# Side-chain requirements of an antibody Fv against a DUF3343 protein

The target was a DUF3343 domain-containing protein from Fusobacterium.

Target sequence: MVLEERFLVVSAESTHLVIKVEKTLQGENIECRIIPLPTEISANCGLAIKLDENYLEKVKEIIEKENLEVKISLVEKKGFKKNIINL

Starting Fv, with heavy (HC) and light (LC) chains each numbered sequentially: VH: EVQLVQSGAEVKKPGSSVKVSCKASGYTFYHVYISWVRQAPGQGLEWMGEIILFFGFAYYAQKFQGRVTITADESTSTAYMELSSLRSEDTAVYYCARDSSGSYDGFQYWGQGTLVTVSS VL: NFMLTQPHSVSESPGKTVTISCTRSSGSVGSYFVQWYQQRPGSAPTTVIYRNDQRPSGVPDRFSGSIDSSSNSASLTISGLKTEDEADYYCQSDDHFNLVAVFGGGTKLTVL

Computed backbone of the complex, before any changes:
């Protein structure tokens, strides 16, 4: 059986900004969790935020409203194959 | 039903290494994070480290950095914890626990524990 | 880099109420979720409270959790104590900056 997993990863250039983004999203009742930065994603800090793909439009609105300098990636796994899509 | 089944008890000499396995059964493949927690006799719980199976990344408590290695085999849904340079104070029950992915719900599923005894 | 401090032991009679504290040494307790685990001798821990005040399915409603910002602490409250509640109890929270899980030192609950 081939499992399919999809989720969003939000990355930033500093640990302070990643933590600020997490708190901002949690204040909007968006479930998210800090993880180690996936090696496939380039950033200057070793942390990122994982969240459900269903939050994409709400996260985009919050990022724009709060003027947060972040990158949003879609991570997709089908079986053993991982794909990263910059959004 | 989710189950975590660990390898059996071990007796080790100081200076050696131990490798404990933790097999996840049931439907647990996506969003699986496995932590390792130990408990010395009469003592509390102490977190050692965690692996995120999706990414194959492991990260560790500073106390164990350099002595612990956590790995996994995704095809068998098995995580491993290896602790090297064993000392008598490493005598403990070692637990694997499933951490909740995507949220901070803590450890909802625990293995049965593996007693590691370090004695000369 | 924070610690969670619990009393070493507490005791109370059947039918009464006990509260176990969990004090965070730095950073706001309200900013990070707290879990509570029950552990009986010879057994693995089981979750009784997660996300500060949520009960997993099967945990009786006499178990409750709370946060007190003024003391920077979390509390586990067990009402209507039963002898089966005699166990060790641990609080836990995550350090989001350092990516570590932190446990309190544990509290032995005796039901007399």

All structures and effects on binding were predicted from computer models of the interface, and none was measured.

## The surface around target P36

Under HC I52T and LC L99R, predicted affinity fell sharply. HC I52 had rested against target I35 and P36, and LC L99 against target P36 and L47. The variant could not be placed reliably, so its contacts were unknown, but a smaller polar residue and a charged one probably suited this nonpolar surface poorly. The starting design remained the current lead.

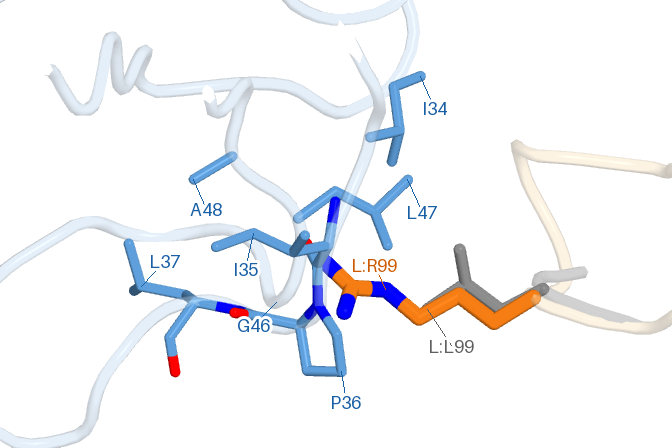
LC L99R overlaid on the earlier pose near target I34, P36 and L47, with the old side chain gray, the new one orange and target residues blue. Here and below, any dashes link polar atoms that lie close in one sampled model; the text counts only contacts that most of the models share.

## The heavy-chain loops around target F7 and K50

When HC S100N and G102Y were introduced, modelled binding improved. HC N100 kept the backbone hydrogen bond to target R33. Whereas the glycine had only grazed the target, HC Y102 lay against target F7, K50, L51 and D52 and formed a main-chain hydrogen bond with target C32. The added ring was the likelier contributor, although it was not tested alone. Both substitutions were carried forward.

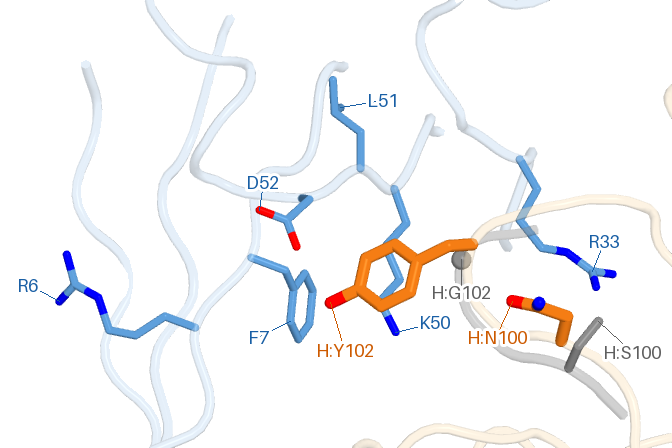
HC G102Y and S100N with target F7, R33, K50, L51 and D52.

The HC Y30S and Y102G variant's predicted affinity decreased, and the current lead was kept. HC S30 gained a hydrogen bond to target E5. HC G102 retained the main-chain bond to target C32, but the ring's packing disappeared, as did a hydrogen bond from HC S101 to target K50. This supported a role for the HC Y102 side chain.

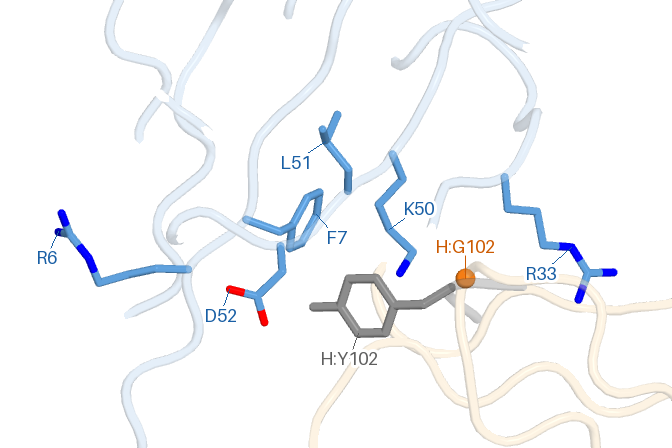
HC Y102G with target F7, K50, L51 and D52.

The combination of HC S101R and LC R51I was predicted to be strongly affinity-reducing and was discarded. HC S101 had hydrogen-bonded to target K50, and LC R51 had formed a salt bridge with target E31. No dependable model of the complex emerged. Placing a positive charge beside a lysine while removing an ion pair elsewhere offered a plausible explanation.

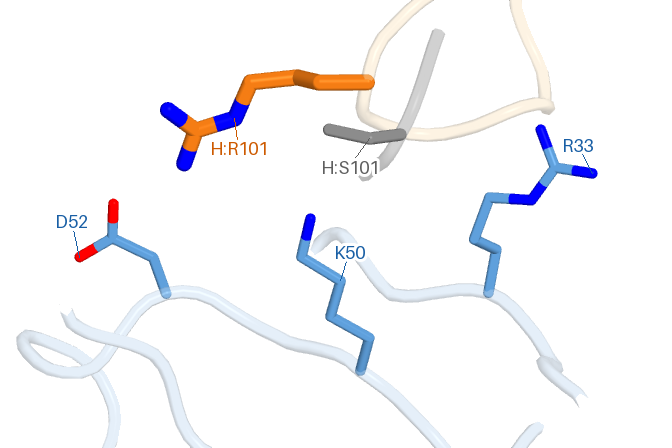
HC S101R superimposed on the earlier pose, with target R33, K50 and D52.

With HC Y30S and F54D, the binder was expected to bind much more readily, and this variant became the current lead. HC F54 had contacted target E5, F7, V75, K77 and K82. The aspartate still touched target F7 and formed a salt bridge with target K50, despite the nearby negative charge of target E5. HC S30 only brushed target L3. The salt bridge seemed the likelier cause, though neither substitution was isolated.

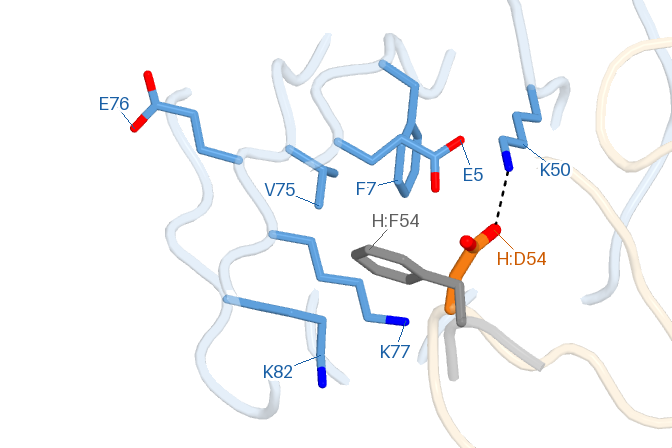
HC F54D with target E5, F7, K50, V75, K77 and K82.

Under HC H31N and D54F, computed affinity went down, and neither was retained. HC residue 31 exchanged packing against target E5 for a hydrogen bond to target K50. The phenylalanine recovered its broad contacts but gave up the salt bridge, suggesting that a wider footprint and a neutral hydrogen bond did not make up for the ion pair.

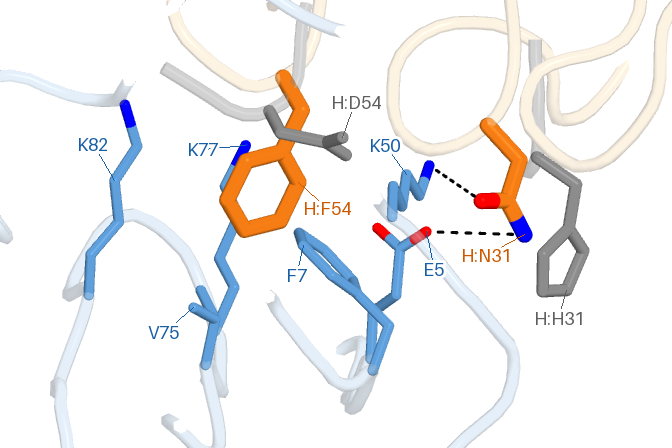
HC D54F and H31N with target E5, F7, K50, V75, K77 and K82.

When HC L53W and S101E were introduced, predicted binding declined, leaving the current lead unchanged. HC residue 53 kept its backbone hydrogen bond to target K77, while HC E101 turned a hydrogen bond with target K50 into a salt bridge. However, HC Y33 lost contact with target I35, and HC Y102 with target F7. A second acidic partner for that lysine may have added too little to offset the disturbed packing.

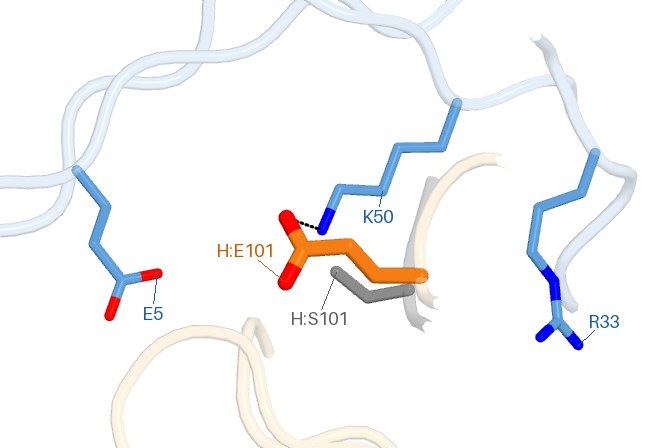
HC S101E with target E5, R33 and K50.

## The target helix and the CDR-H1 and CDR-H2 loops

The LC F97N variant's modelled affinity decreased, so the phenylalanine was kept. Its ring had lain against target H16 and I19, whereas the asparagine made only glancing contact with target T15, I19 and L47. As a single substitution, it pointed to a preference for a large nonpolar side chain against this helix.

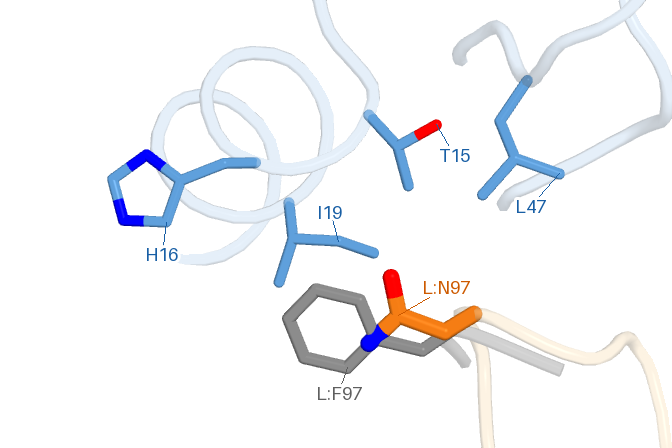
LC F97N with target T15, H16, I19 and L47.

HC D54S with F55N was classed by prediction as strongly affinity-reducing and was set aside. The pair removed both the charge that engaged target K50 and a ring that had contacted target F7, P38, E40, V75 and K82. The binding orientation was uncertain, but CDR-H2 had plausibly lost two neighbouring anchors at once.

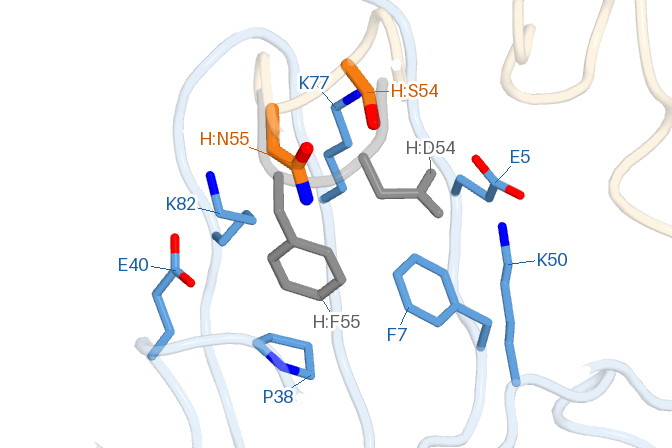
HC F55N and D54S overlaid on the earlier pose, with target F7, P38, E40, K50 and K82.

Carrying HC D54P and S103T, the binder was expected to bind far less readily, and the current lead stood. The Fv settled into a different orientation, in which HC P54 had no consistent contact with the target, while HC T103 touched target E31 as the serine had. Proline cannot pair with target K50 and restricts the backbone, so it may have both removed an anchor and reshaped CDR-H2, although a contribution from the threonine could not be excluded.

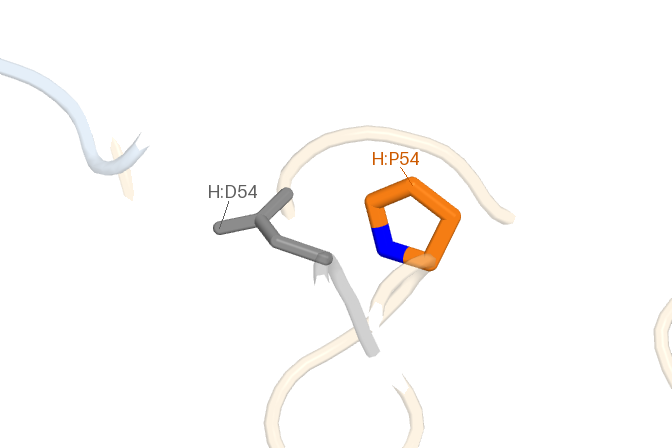
HC D54P, with the earlier binder superimposed on the new pose and no target residue near enough to be drawn.

Under LC S31D, predicted affinity held steady. A backbone hydrogen bond from this CDR-L1 position to target K23 gave way to packing and a salt bridge with the same lysine. This ion pair may have gained little over the interactions that both charges could make with water. The substitution was not adopted.

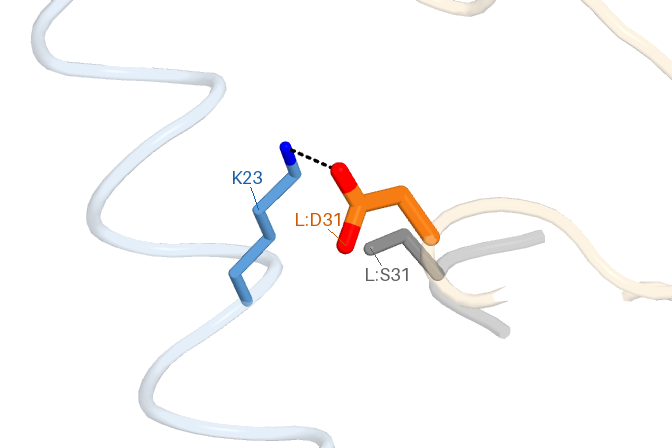
LC S31D with target K23.

When HC V32Y was introduced, modelled binding improved, and the variant became the current lead. Neither the valine nor the tyrosine at this CDR-H1 position touched the target consistently. Elsewhere, HC Y104 gained a hydrogen bond to target E22, and HC Y33 lost one to target K50. The contacts did not explain the gain, since the same bond to target E22 had appeared with LC S31D to no benefit. An indirect effect on the shape of the loops was possible.

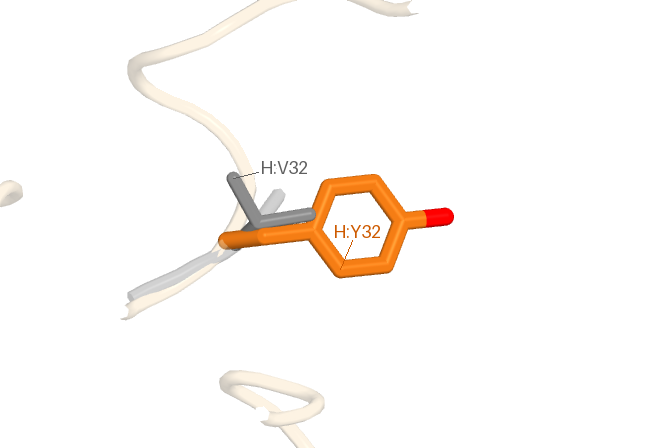
HC V32Y, with no target residue close enough to be shown.

## The target strand around R33 and its flanks

The HC F55P and Y104L variant's computed affinity decreased steeply, and it was rejected. HC Y104 had lain against target R33 and hydrogen-bonded to target E22 and the backbone of target I34. In the altered binding orientation, HC L104 touched target Q26 instead, and HC P55 met target P36 and L47 in place of the wider surface covered by the phenylalanine. Losing an aromatic residue from both CDR-H2 and CDR-H3 probably left too little to hold the original arrangement.

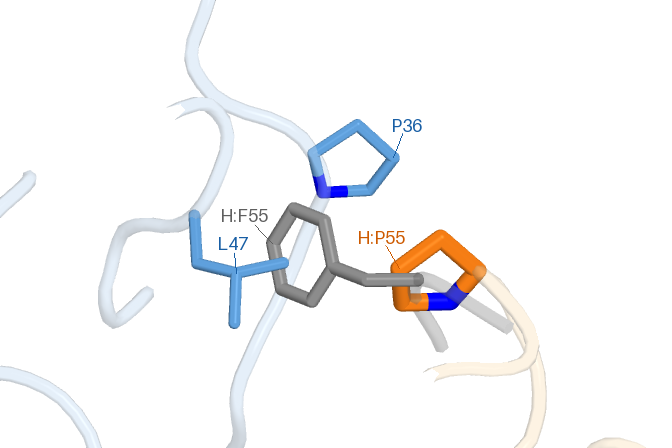
HC F55P with target P36 and L47, the earlier binder overlaid on the new pose.

HC Y104R with LC L99W was predicted to be strongly affinity-reducing and was not carried forward. The arginine lacked both of the tyrosine's hydrogen bonds and brought a positive charge up against target R33. LC W99 still reached target P36 and L47 but lost the leucine's contact with target I34. Repulsion and the missing hydrogen bonds seemed the main costs, although the bulkier tryptophan may also have fitted poorly.

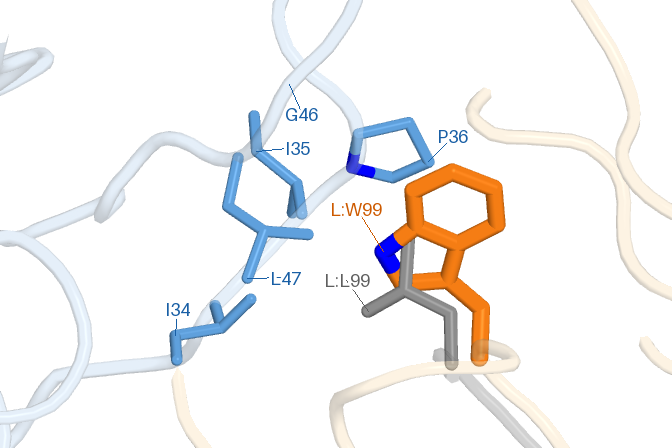
LC L99W with target I34, I35, P36, G46 and L47.

With HC Y102R and S103E, the binder was expected to bind much less readily, so the current lead was retained. HC R102 made neither the tyrosine's packing contacts nor its main-chain bond to target C32, and it sat near the like charge of target R33. HC E103 had no stable partner, and the salt bridge between LC R51 and target E31 was lost. Because HC S103 had rested against target E31, both new charges may have been repelled by this part of the target.

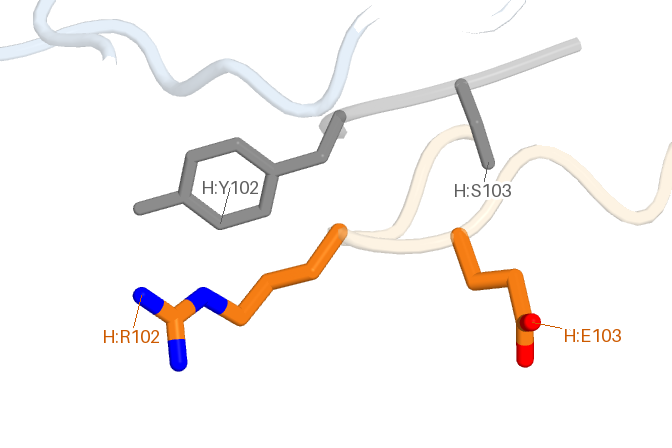
HC Y102R and S103E, with the earlier binder laid over the new pose and no target residue within drawing range.

Under HC Y33F and S103F, modelled affinity was essentially unchanged, and neither substitution was adopted. HC F33 lay against target R33 and I35 just as the tyrosine had, suggesting that the ring mattered more than its hydroxyl. HC F103 kept the contact with target E31 and extended to target Q26 and C32. This position apparently had room for a large neutral side chain, though opposing effects of the two substitutions could have cancelled.

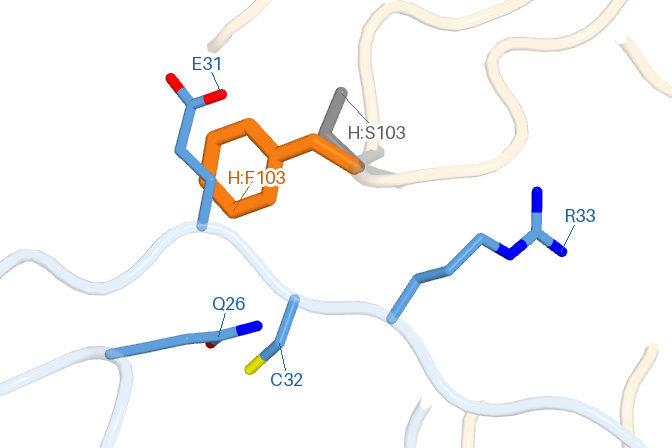
HC S103F with target Q26, E31, C32 and R33.

## The target strands bearing F7 and K50

When HC D54W and F55M were introduced, predicted binding declined, and the current lead was kept. HC W54 spread over target F7, I35, V75, K77 and K82 but could not form the salt bridge with target K50. HC M55 reached only target P36 and P38, and HC Y59 lost its hydrogen bond to target R33. As with phenylalanine at HC position 54, broad aromatic contact seemed a poor exchange for the ion pair, although the reduced packing at HC position 55 may have shared the blame.

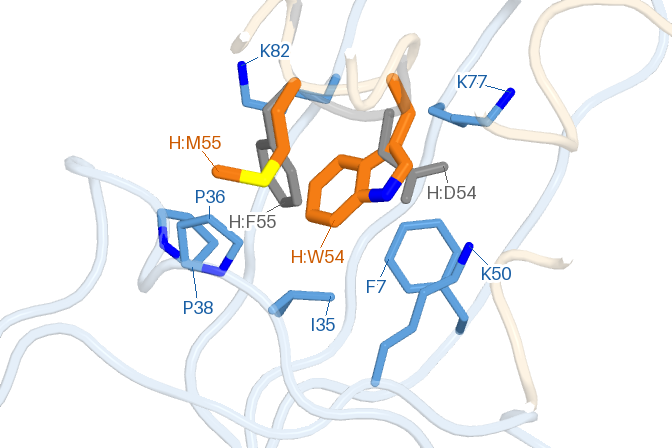
HC D54W and F55M with target F7, I35, P36, P38, K50, K77 and K82.

The HC S101F and LC S31Y variant's computed affinity decreased greatly, and it was discarded. HC F101 still touched target K50 but lacked the serine's hydrogen bond, while LC Y31 made fuller contact with target K23. CDR-H1 gained hydrogen bonds to target E5 and K50, yet HC Y33, F55 and S103 lost their packing against target I35, E40 and E31, respectively. A bulky ring at HC position 101 may have displaced the neighbouring loops, but these contacts only partly accounted for so large a loss.

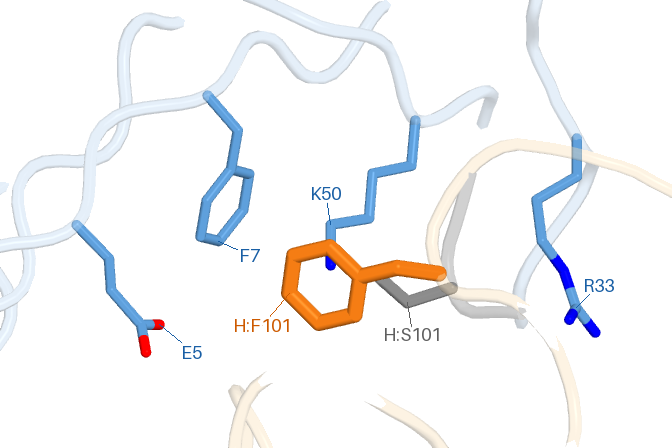
HC S101F with target E5, F7, R33 and K50.

## The interface as a whole

The best design overall carried HC Y30S, V32Y, F54D, S100N and G102Y, with the light chain unchanged. Its predicted binding was far stronger than that of the starting Fv, and its interface was modelled with confidence.

Final Fv: VH: EVQLVQSGAEVKKPGSSVKVSCKASGYTFSHYYISWVRQAPGQGLEWMGEIILDFGFAYYAQKFQGRVTITADESTSTAYMELSSLRSEDTAVYYCARDNSYSYDGFQYWGQGTLVTVSS VL: NFMLTQPHSVSESPGKTVTISCTRSSGSVGSYFVQWYQQRPGSAPTTVIYRNDQRPSGVPDRFSGSIDSSSNSASLTISGLKTEDEADYYCQSDDHFNLVAVFGGGTKLTVL

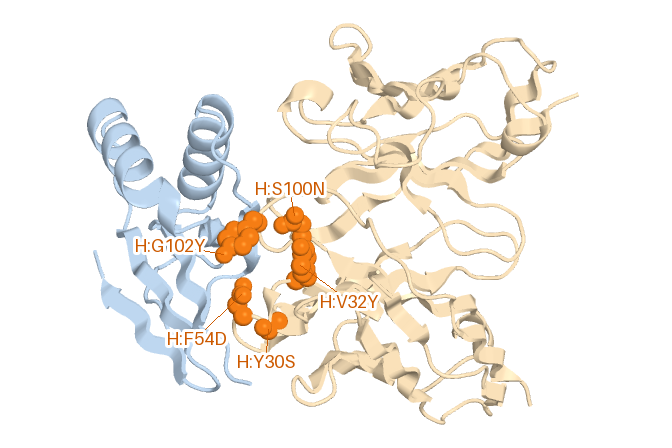
The complete final complex, with the target pale blue, the binder pale orange and the side chains that differ from the start as orange spheres.

The predictions favoured a binder that surrounded the target strand at R33 to I35 and the adjoining P36 with aromatic and aliphatic side chains. HC F55 and Y102 supplied large rings against target F7 and its neighbours, HC Y104 combined packing with hydrogen bonds, and LC F97 covered the helix at target I19. HC I52 and LC L99 provided medium-sized nonpolar contacts at target P36, and either tyrosine or phenylalanine appeared to serve at HC position 33. Tyrosine was preferred over valine at HC position 32, for reasons the contacts did not reveal.

The models also favoured charges with specific partners: aspartate at HC position 54 for target K50, supported by a small hydrogen-bonding serine at HC position 101, and arginine at LC position 51 for target E31. HC E50 and D99 paired with target R33 but were never varied. Further salt bridges to target K23 or K50 brought no predicted gain. The changes to avoid were positive charges near target R33 or K50, an acidic residue beside target E31, proline at HC position 54 or 55, bulk at HC position 101, and small or polar replacements for the nonpolar anchors. Because most substitutions were made in pairs, these predicted preferences were best supported at HC position 32 and LC position 97, where single changes isolated them.